# A minibinder for a Thermococcus nucleotidyl transferase domain protein

The target is a polymerase nucleotidyl transferase domain-containing protein from Thermococcus.

Target sequence: MSPIERKELMEILREVRARLEAILGDNLVEVILFGSYARGDATEGSDVDVLLLLKRWPSEEELEAITRATDEYAIDRGIVISLIPYVEGPGMAEDPLIISVQREGIKV

Starting binder: MSLEEAHRLENIERLAKLKLKQMEKEGFSKETIEKFKEATEKAKKHPGDSDAFLEMVRFINRELVARQ

The predicted pose of the binder on its target:
């Protein structure tokens, strides 16, 4: 069983981004696909890793909405999309995670 | 610690606090909550370890799917 193809995944992620923009407004700086799906080495068990770059910490309500923004894809299609909130701040440029996301990530 | 590690630690602590509150609100089992706390402590102990951080964040997404 092959993992979801990149083109179809990007269509899903653009839909998710639109939902997140409605929730977060100007707090949402960027949505970046990374990890195995961005590298092209995903397997059938791989999570879809997505960095949500934010200006400020979301409220409890905003975080709950982020967490649920992808539930239908997991329920209907078995695609687990892990939305990973990350707030900008001093030192992020040296964070190995941020370095790898900048190197291999795909902006949504 | 370095500036980048301090920044990562702040992200870990704040995200974990919010997620824990969500898990308690949604009625996750004590066993599941304790496993999340263990993942959180691992990430805090090694703040430069991207895999530990990602494991912590992915934990809730996977548990929410399993509950569906």
């Amino acid at each position: 069983m092959s993992p979801i193809e990149r083109k179809e995944l990007m269509e899903i992620l653009r839909e998710v981004r639109a939902r997140l923009e409605a929730i977060l407004g100007d707090n949402l700086v960027e949505v970046i696909l990374f990890g195995s799906y961005a590298r092209g080495d995903a397997t059938e068990g791989s999570d879809v890793d997505v960095l949500l770059l934010l200006k400020r910490w979301p409220s409890e309500e905003e975080l709950e909405a982020i967490t649920r923004a992808t539930d239908e894809y997991a329920i209907d299609r078995g695609i687990v999309i892990s939305l990973i909130p990350y707030v900008e701040g001093p030192g992020m440029a040296e964070d190995p995670l941020i370095i790898s996301v900048q190197r291999e990530g795909i902006k949504v | 610690m370095s500036l980048e590690e301090a920044h990562r630690l702040e992200n870990i602590e704040r995200l974990a606090k919010l997620k824990l509150k969500q898990m308690e609100k949604e009625g996750f089992s004590k066993e599941t909550i304790e496993k999340f706390k263990e993942a959180t402590e691992k990430a805090k102990k090694h703040p430069g370890d991207s895999d530990a951080f990602l494991e912590m964040v992915r934990f809730i997404n996977r548990e929410l799917v399993a509950r569906q």

All structures here are computed models, and the changes in binding are predictions that no experiment has checked.

## Helix 1 and the surface around target W57

The first step makes L15M/K19V in the binder's helix 1, where L15 rests against target W57 and P85, and K19 against target L63. The variant scores far below the starting design, which remains the current lead. No reliable binding arrangement emerges, so contacts cannot explain the loss or assign it to either substitution.

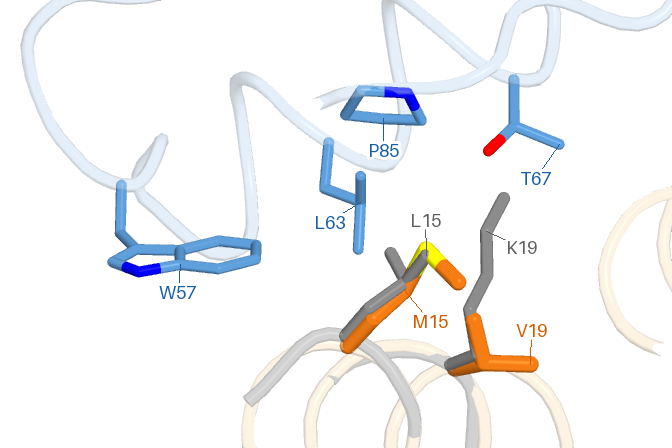
L15M/K19V overlaid on the earlier pose, with old side chains gray, new ones orange, and target W57, L63, T67 and P85 blue. Each close-up shows one of several predicted models, with close polar atoms joined by dashes; the discussion ignores those that don't recur across predictions.

Next comes N11Q/S50D. Binder N11 touches target W57 and hydrogen-bonds to the backbone of V87, while S50, in helix 3, bonds to the backbone of target L97. Predicted affinity is much higher, and both substitutions are carried forward. Q11 keeps the old contacts and adds target Y86, plausibly through the reach of its extra methylene. D50 trades the hydrogen bond for packing and sits near the like charge of target D95. Glutamine seems the likelier contributor, but neither change is tested alone.

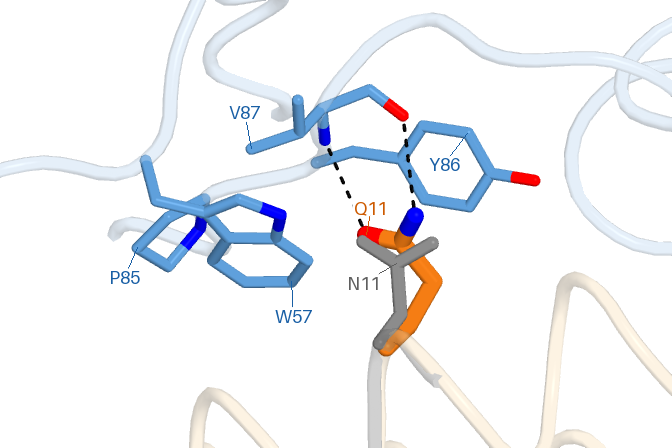
N11Q beside target W57, P85, Y86 and V87.

H7W/Q11F/D50L revisits both positions and also replaces binder H7, which hydrogen-bonds to target Y86 and the V87 backbone and lies along the G89–M92 loop. This design scores far below the current lead. W7 touches only target G89, F11 meets target W57 and P85, and L50 stays on target L97. Hydrophobic bulk probably cannot compensate for the lost hydrogen bonds.

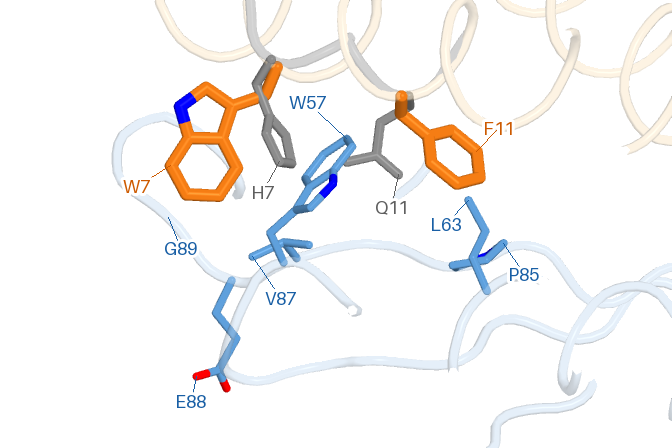
H7W/Q11F near target W57, P85, V87 and G89, with the old binder overlaid on the new pose.

In R14E/L18I/F53V, the outgoing arginine touches target W57, the leucine target P58, E60 and L63, and the phenylalanine target L97. Predicted affinity is much lower, and the complex cannot be modeled with confidence. Charge reversal could matter, as could placing β-branched residues in helices, but there are no contacts to judge by.

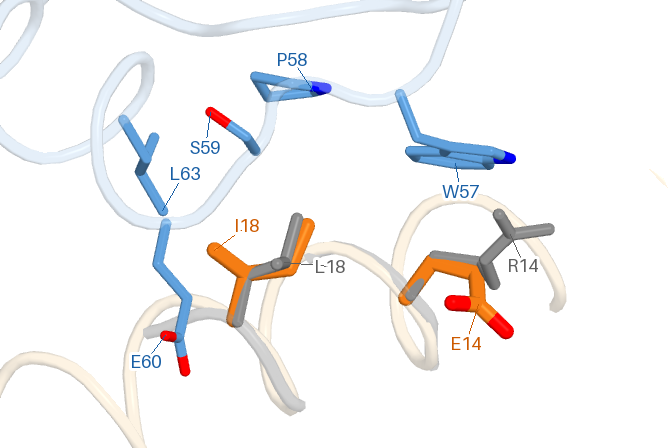
R14E/L18I near target W57, P58, E60 and L63.

Q11S/R14F changes two binder residues that both lean on target W57. The pair scores well below the current lead. S11 and F14 still touch that tryptophan, but serine reaches neither target Y86 nor the V87 backbone, and binder L3 leaves the nearby loop. Contact with the tryptophan alone appears insufficient.

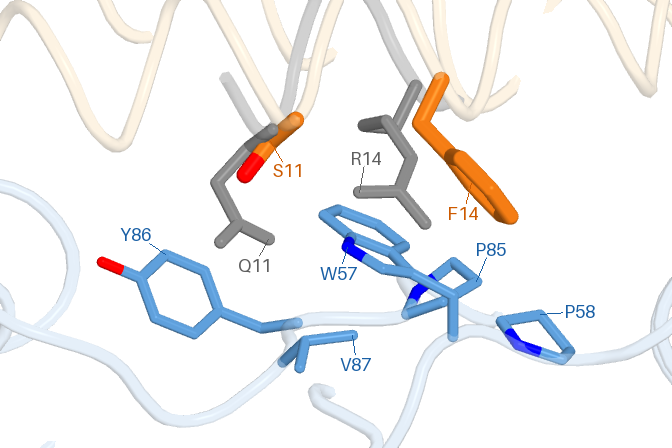
Q11S/R14F with target W57, Y86 and V87.

## The target's G89–L97 stretch and I81–L83 strand, with their neighbors

L64K puts a charge in helix 3, where the binder's leucine lies against target R68. Predicted affinity is lower, and leucine stays. K64 touches target T67 and forms a salt bridge with D71, but the bridge from binder E26 to target R68 disappears, as does binder I60's contact with T67. The new ion pair may not repay those losses.

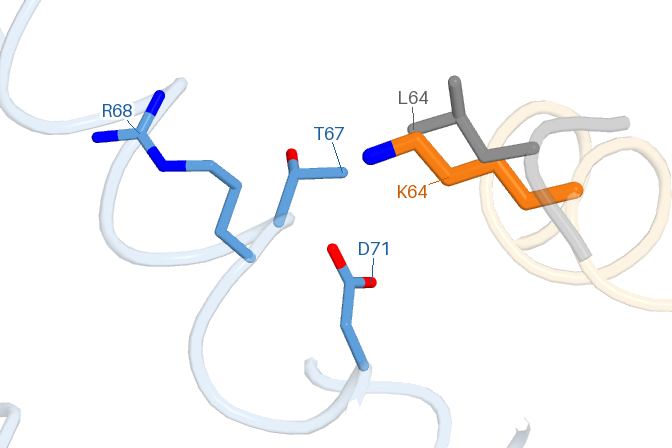
L64K among target T67, R68 and D71.

L3E/E4F/N61Y alters both ends of the binder. L3 contacts target P90 and G91, E4 contacts target G91, E94 and D95, and N61 only grazes target T67, T70 and I81. The combination scores above the current lead and replaces it. E3 keeps the loop contacts, though close to the like charge of target E94. F4 adds target P96 and removes an acid from an acidic neighborhood. Y61 spreads over target T67, I81, S82 and L83, hydrogen-bonding to the L83 backbone. Either ring, or both, could account for the gain.

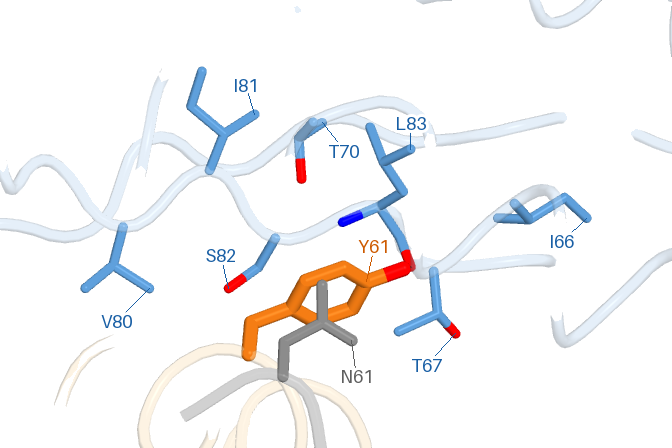
N61Y beside target T67, I81, S82 and L83.

F4L changes only the binder ring lying across target G91, E94, D95 and P96. Predicted affinity is much lower. Of those partners, leucine retains just D95, and binder E3 loses its hold on target P90 and G91. A broad, flat side chain seems to matter here beyond hydrophobicity alone.

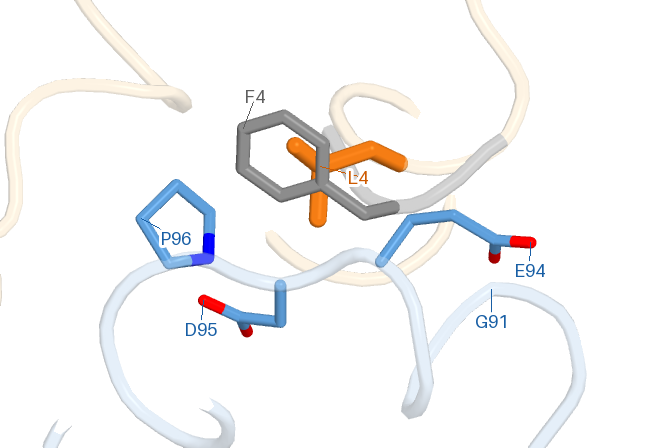
F4L against target G91, E94, D95 and P96.

Q11F/Y61H replaces the binder residues that bond to the target backbone at V87 and L83, respectively. The result scores far below the current lead. H61 keeps its predecessor's hydrogen bond and adds one to the backbone of target I81. F11 packs against target W57, P85 and Y86 but has no polar group for V87. That deficit, shared with the earlier F11 variant, is a likely cause, although the smaller ring at 61 may contribute.

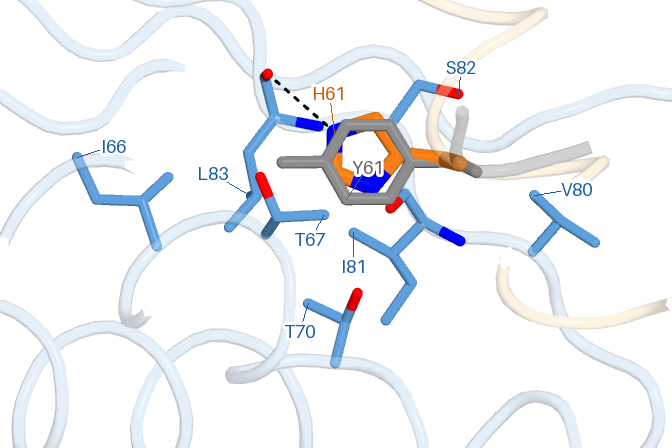
Y61H with target T67, I81, S82 and L83.

With R8H/L64H, the binder exchanges an arginine salt-bridged to target D95 and a leucine that now merely brushes target T67 and D71. Predicted affinity is lower. H8 hydrogen-bonds to target D95, and H64 to target D71. Because histidine is mostly neutral, giving up the ion pair at position 8 is a plausible cost.

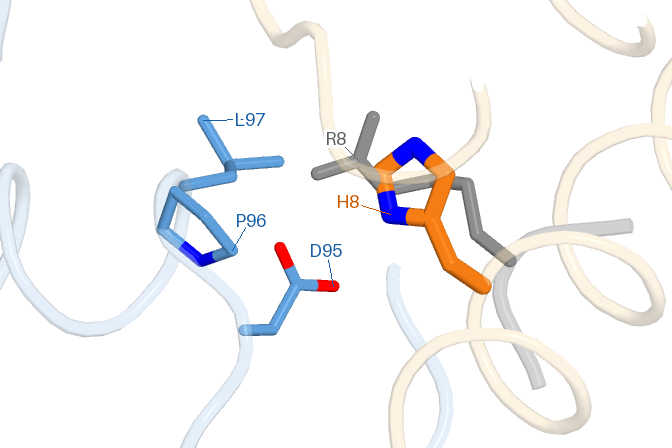
R8H near target D95, P96 and L97.

F4L/F53N/R62K replaces the binder's ring beside target P96, its ring on target I84 and L97, and its arginine paired with target D47. The variant scores far below the current lead and yields no dependable pose. F4L was already costly alone, so the outcome says little about the other substitutions.

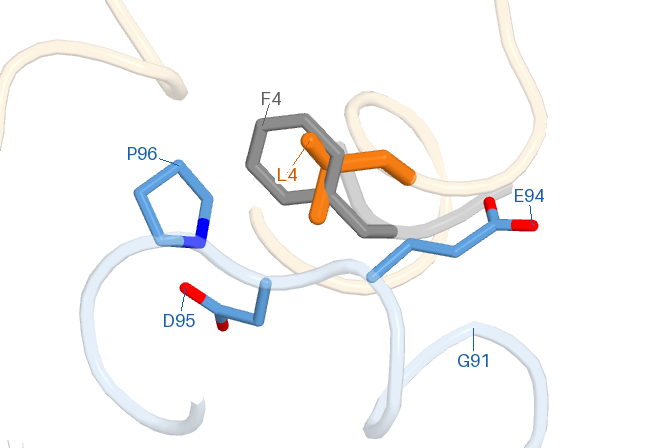
F4L alongside target G91, E94, D95 and P96.

Q11N/D50S/Y61N restores starting residues where the binder touches target W57, Y86 and V87, target L97, and the target's I81–L83 strand, respectively. Predicted affinity ends up much lower. N11 loses target Y86, S50 makes only faint contact, and N61 offers just a hydrogen bond to target S82. The smaller side chains probably leave too much surface uncovered.

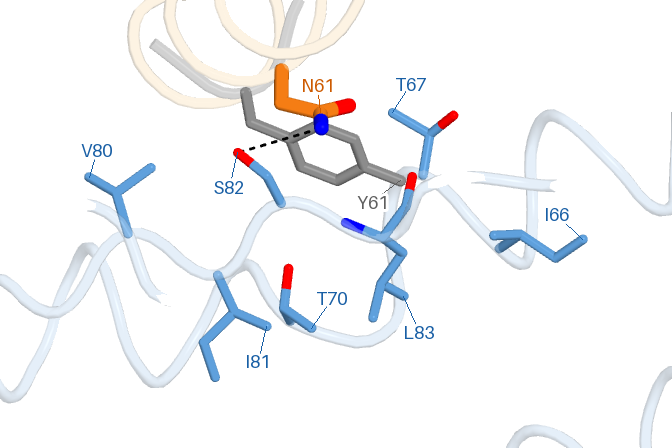
Y61N near target T67, I81, S82 and L83.

## Charged and polar contacts along both helices

R58Y/Y61S acts on helix 3. Binder R58 forms salt bridges with target D47 and D49 and touches S82, in the strand that binder Y61 covers. This pair scores below the current lead. Y58 hydrogen-bonds to target D49 without forming ion pairs, while S61 keeps the bond to the target L83 backbone but packs only against S82. Lost charge and reduced packing may both count.

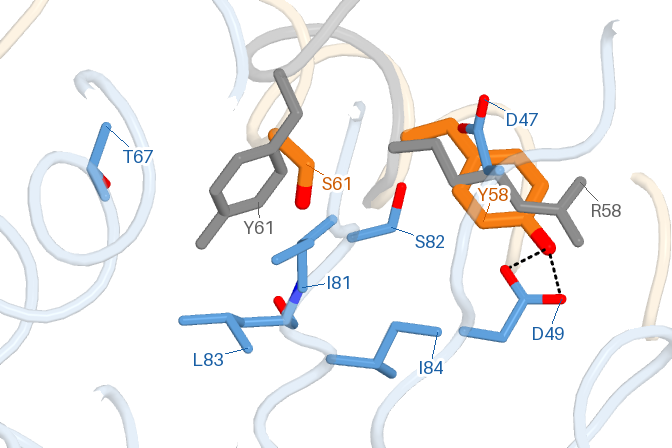
R58Y/Y61S with target D47, D49, S82 and L83.

L64K is now made in the background containing L3E/E4F/N61Y, where binder L64 scarcely reaches target T67 and D71. Predicted affinity is higher, and the variant becomes the current lead. K64 forms a salt bridge with target D71 and a hydrogen bond to the T67 backbone, and this time binder E26 stays paired with target R68. Lysine probably helps here because it displaces little packing and spares the neighboring contacts.

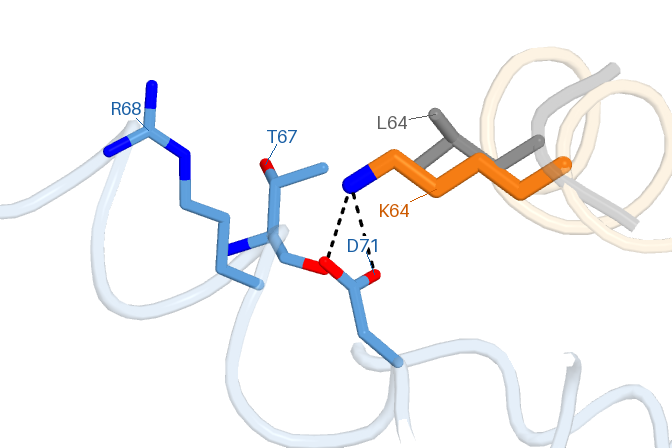
L64K beside target T67, R68 and D71.

R58Y alone replaces the binder arginine that bridges target D47 and D49. It scores far below the current lead. Tyrosine touches target D49 and S82 and hydrogen-bonds to the former, while binder L54 loses target F34 and L97. A neutral hydroxyl appears to be a poor substitute for a positive charge beside these carboxylates.

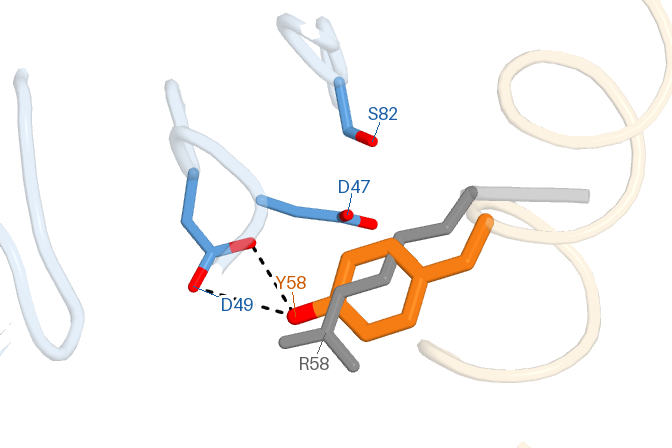
R58Y near target D47, D49 and S82.

Q22E/D50N/R62K follows. Binder Q22 touches target E64 and hydrogen-bonds to T67, binder D50 rests on target L97 near D95, and binder R62 pairs with target D47. Predicted affinity is lower. E22 and K62 preserve the old contacts, and N50 gains a bond to the target L97 backbone, so the direct contacts do not explain the result. Elsewhere, the bridge from binder E26 to target R68 is lost, which may contribute.

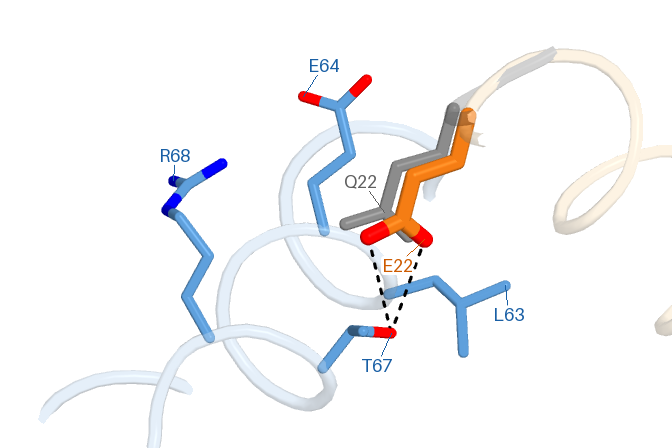
Q22E among target L63, E64, T67 and R68.

R14K swaps one positive side chain for another where the binder meets target W57. Predicted affinity is essentially unchanged, and the current lead keeps its arginine. Lysine lies against the same ring, suggesting that either long, basic residue serves.

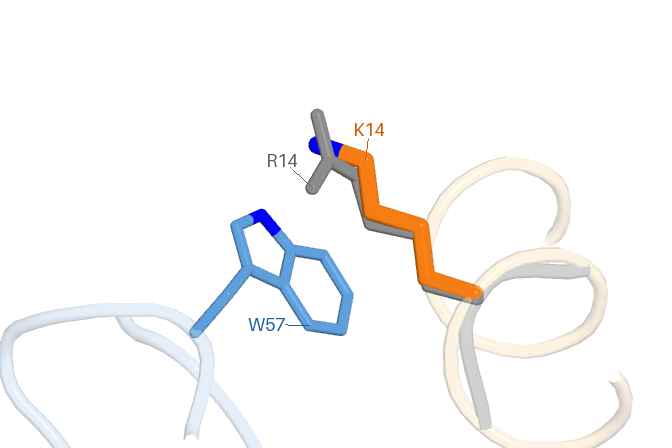
R14K against target W57.

## The assembled interface

The best design overall carries L3E/E4F/N11Q/S50D/N61Y/L64K. It scores far above the starting binder, and its interface is modeled with confidence.

Final binder: MSEFEAHRLEQIERLAKLKLKQMEKEGFSKETIEKFKEATEKAKKHPGDDDAFLEMVRFIYREKVARQ

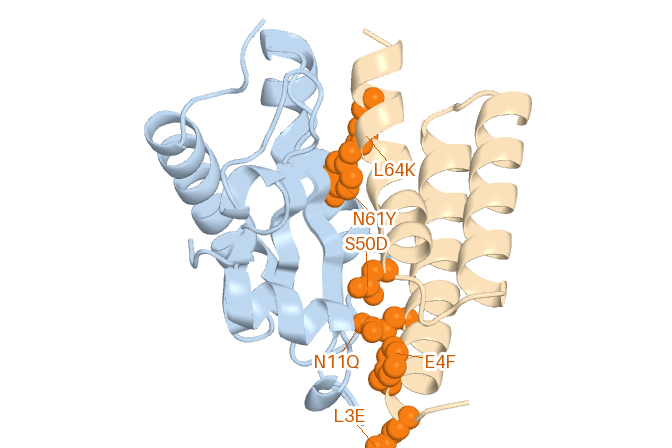
The final complex, with the target pale blue, the binder pale orange, and side chains that differ from the start as orange spheres.

On helix 1, the predictions favor phenylalanine at position 4, across the target's G91–P96 stretch, and side chains at 7 and 11 that both pack and hydrogen-bond to the target V87 backbone, as histidine and glutamine do. Binder R8 complements target D95, and position 14 accepts arginine or lysine.

On helix 3, they favor arginine at 58 for target D47 and D49, tyrosine at 61 along the target's I81–L83 strand, and lysine at 64 for target D71, provided the surrounding contacts survive. Single substitutions support the preferences at 4, 14, 58 and 64, while the rest are inferred from combinations.

The models argue against trading backbone hydrogen bonds for hydrophobic bulk, shrinking the aromatic residues, or removing positive charges that face target acids. Binder L15, L18 and F53 are prudently kept, since every combination that altered one lost a reliable pose, although none was changed alone.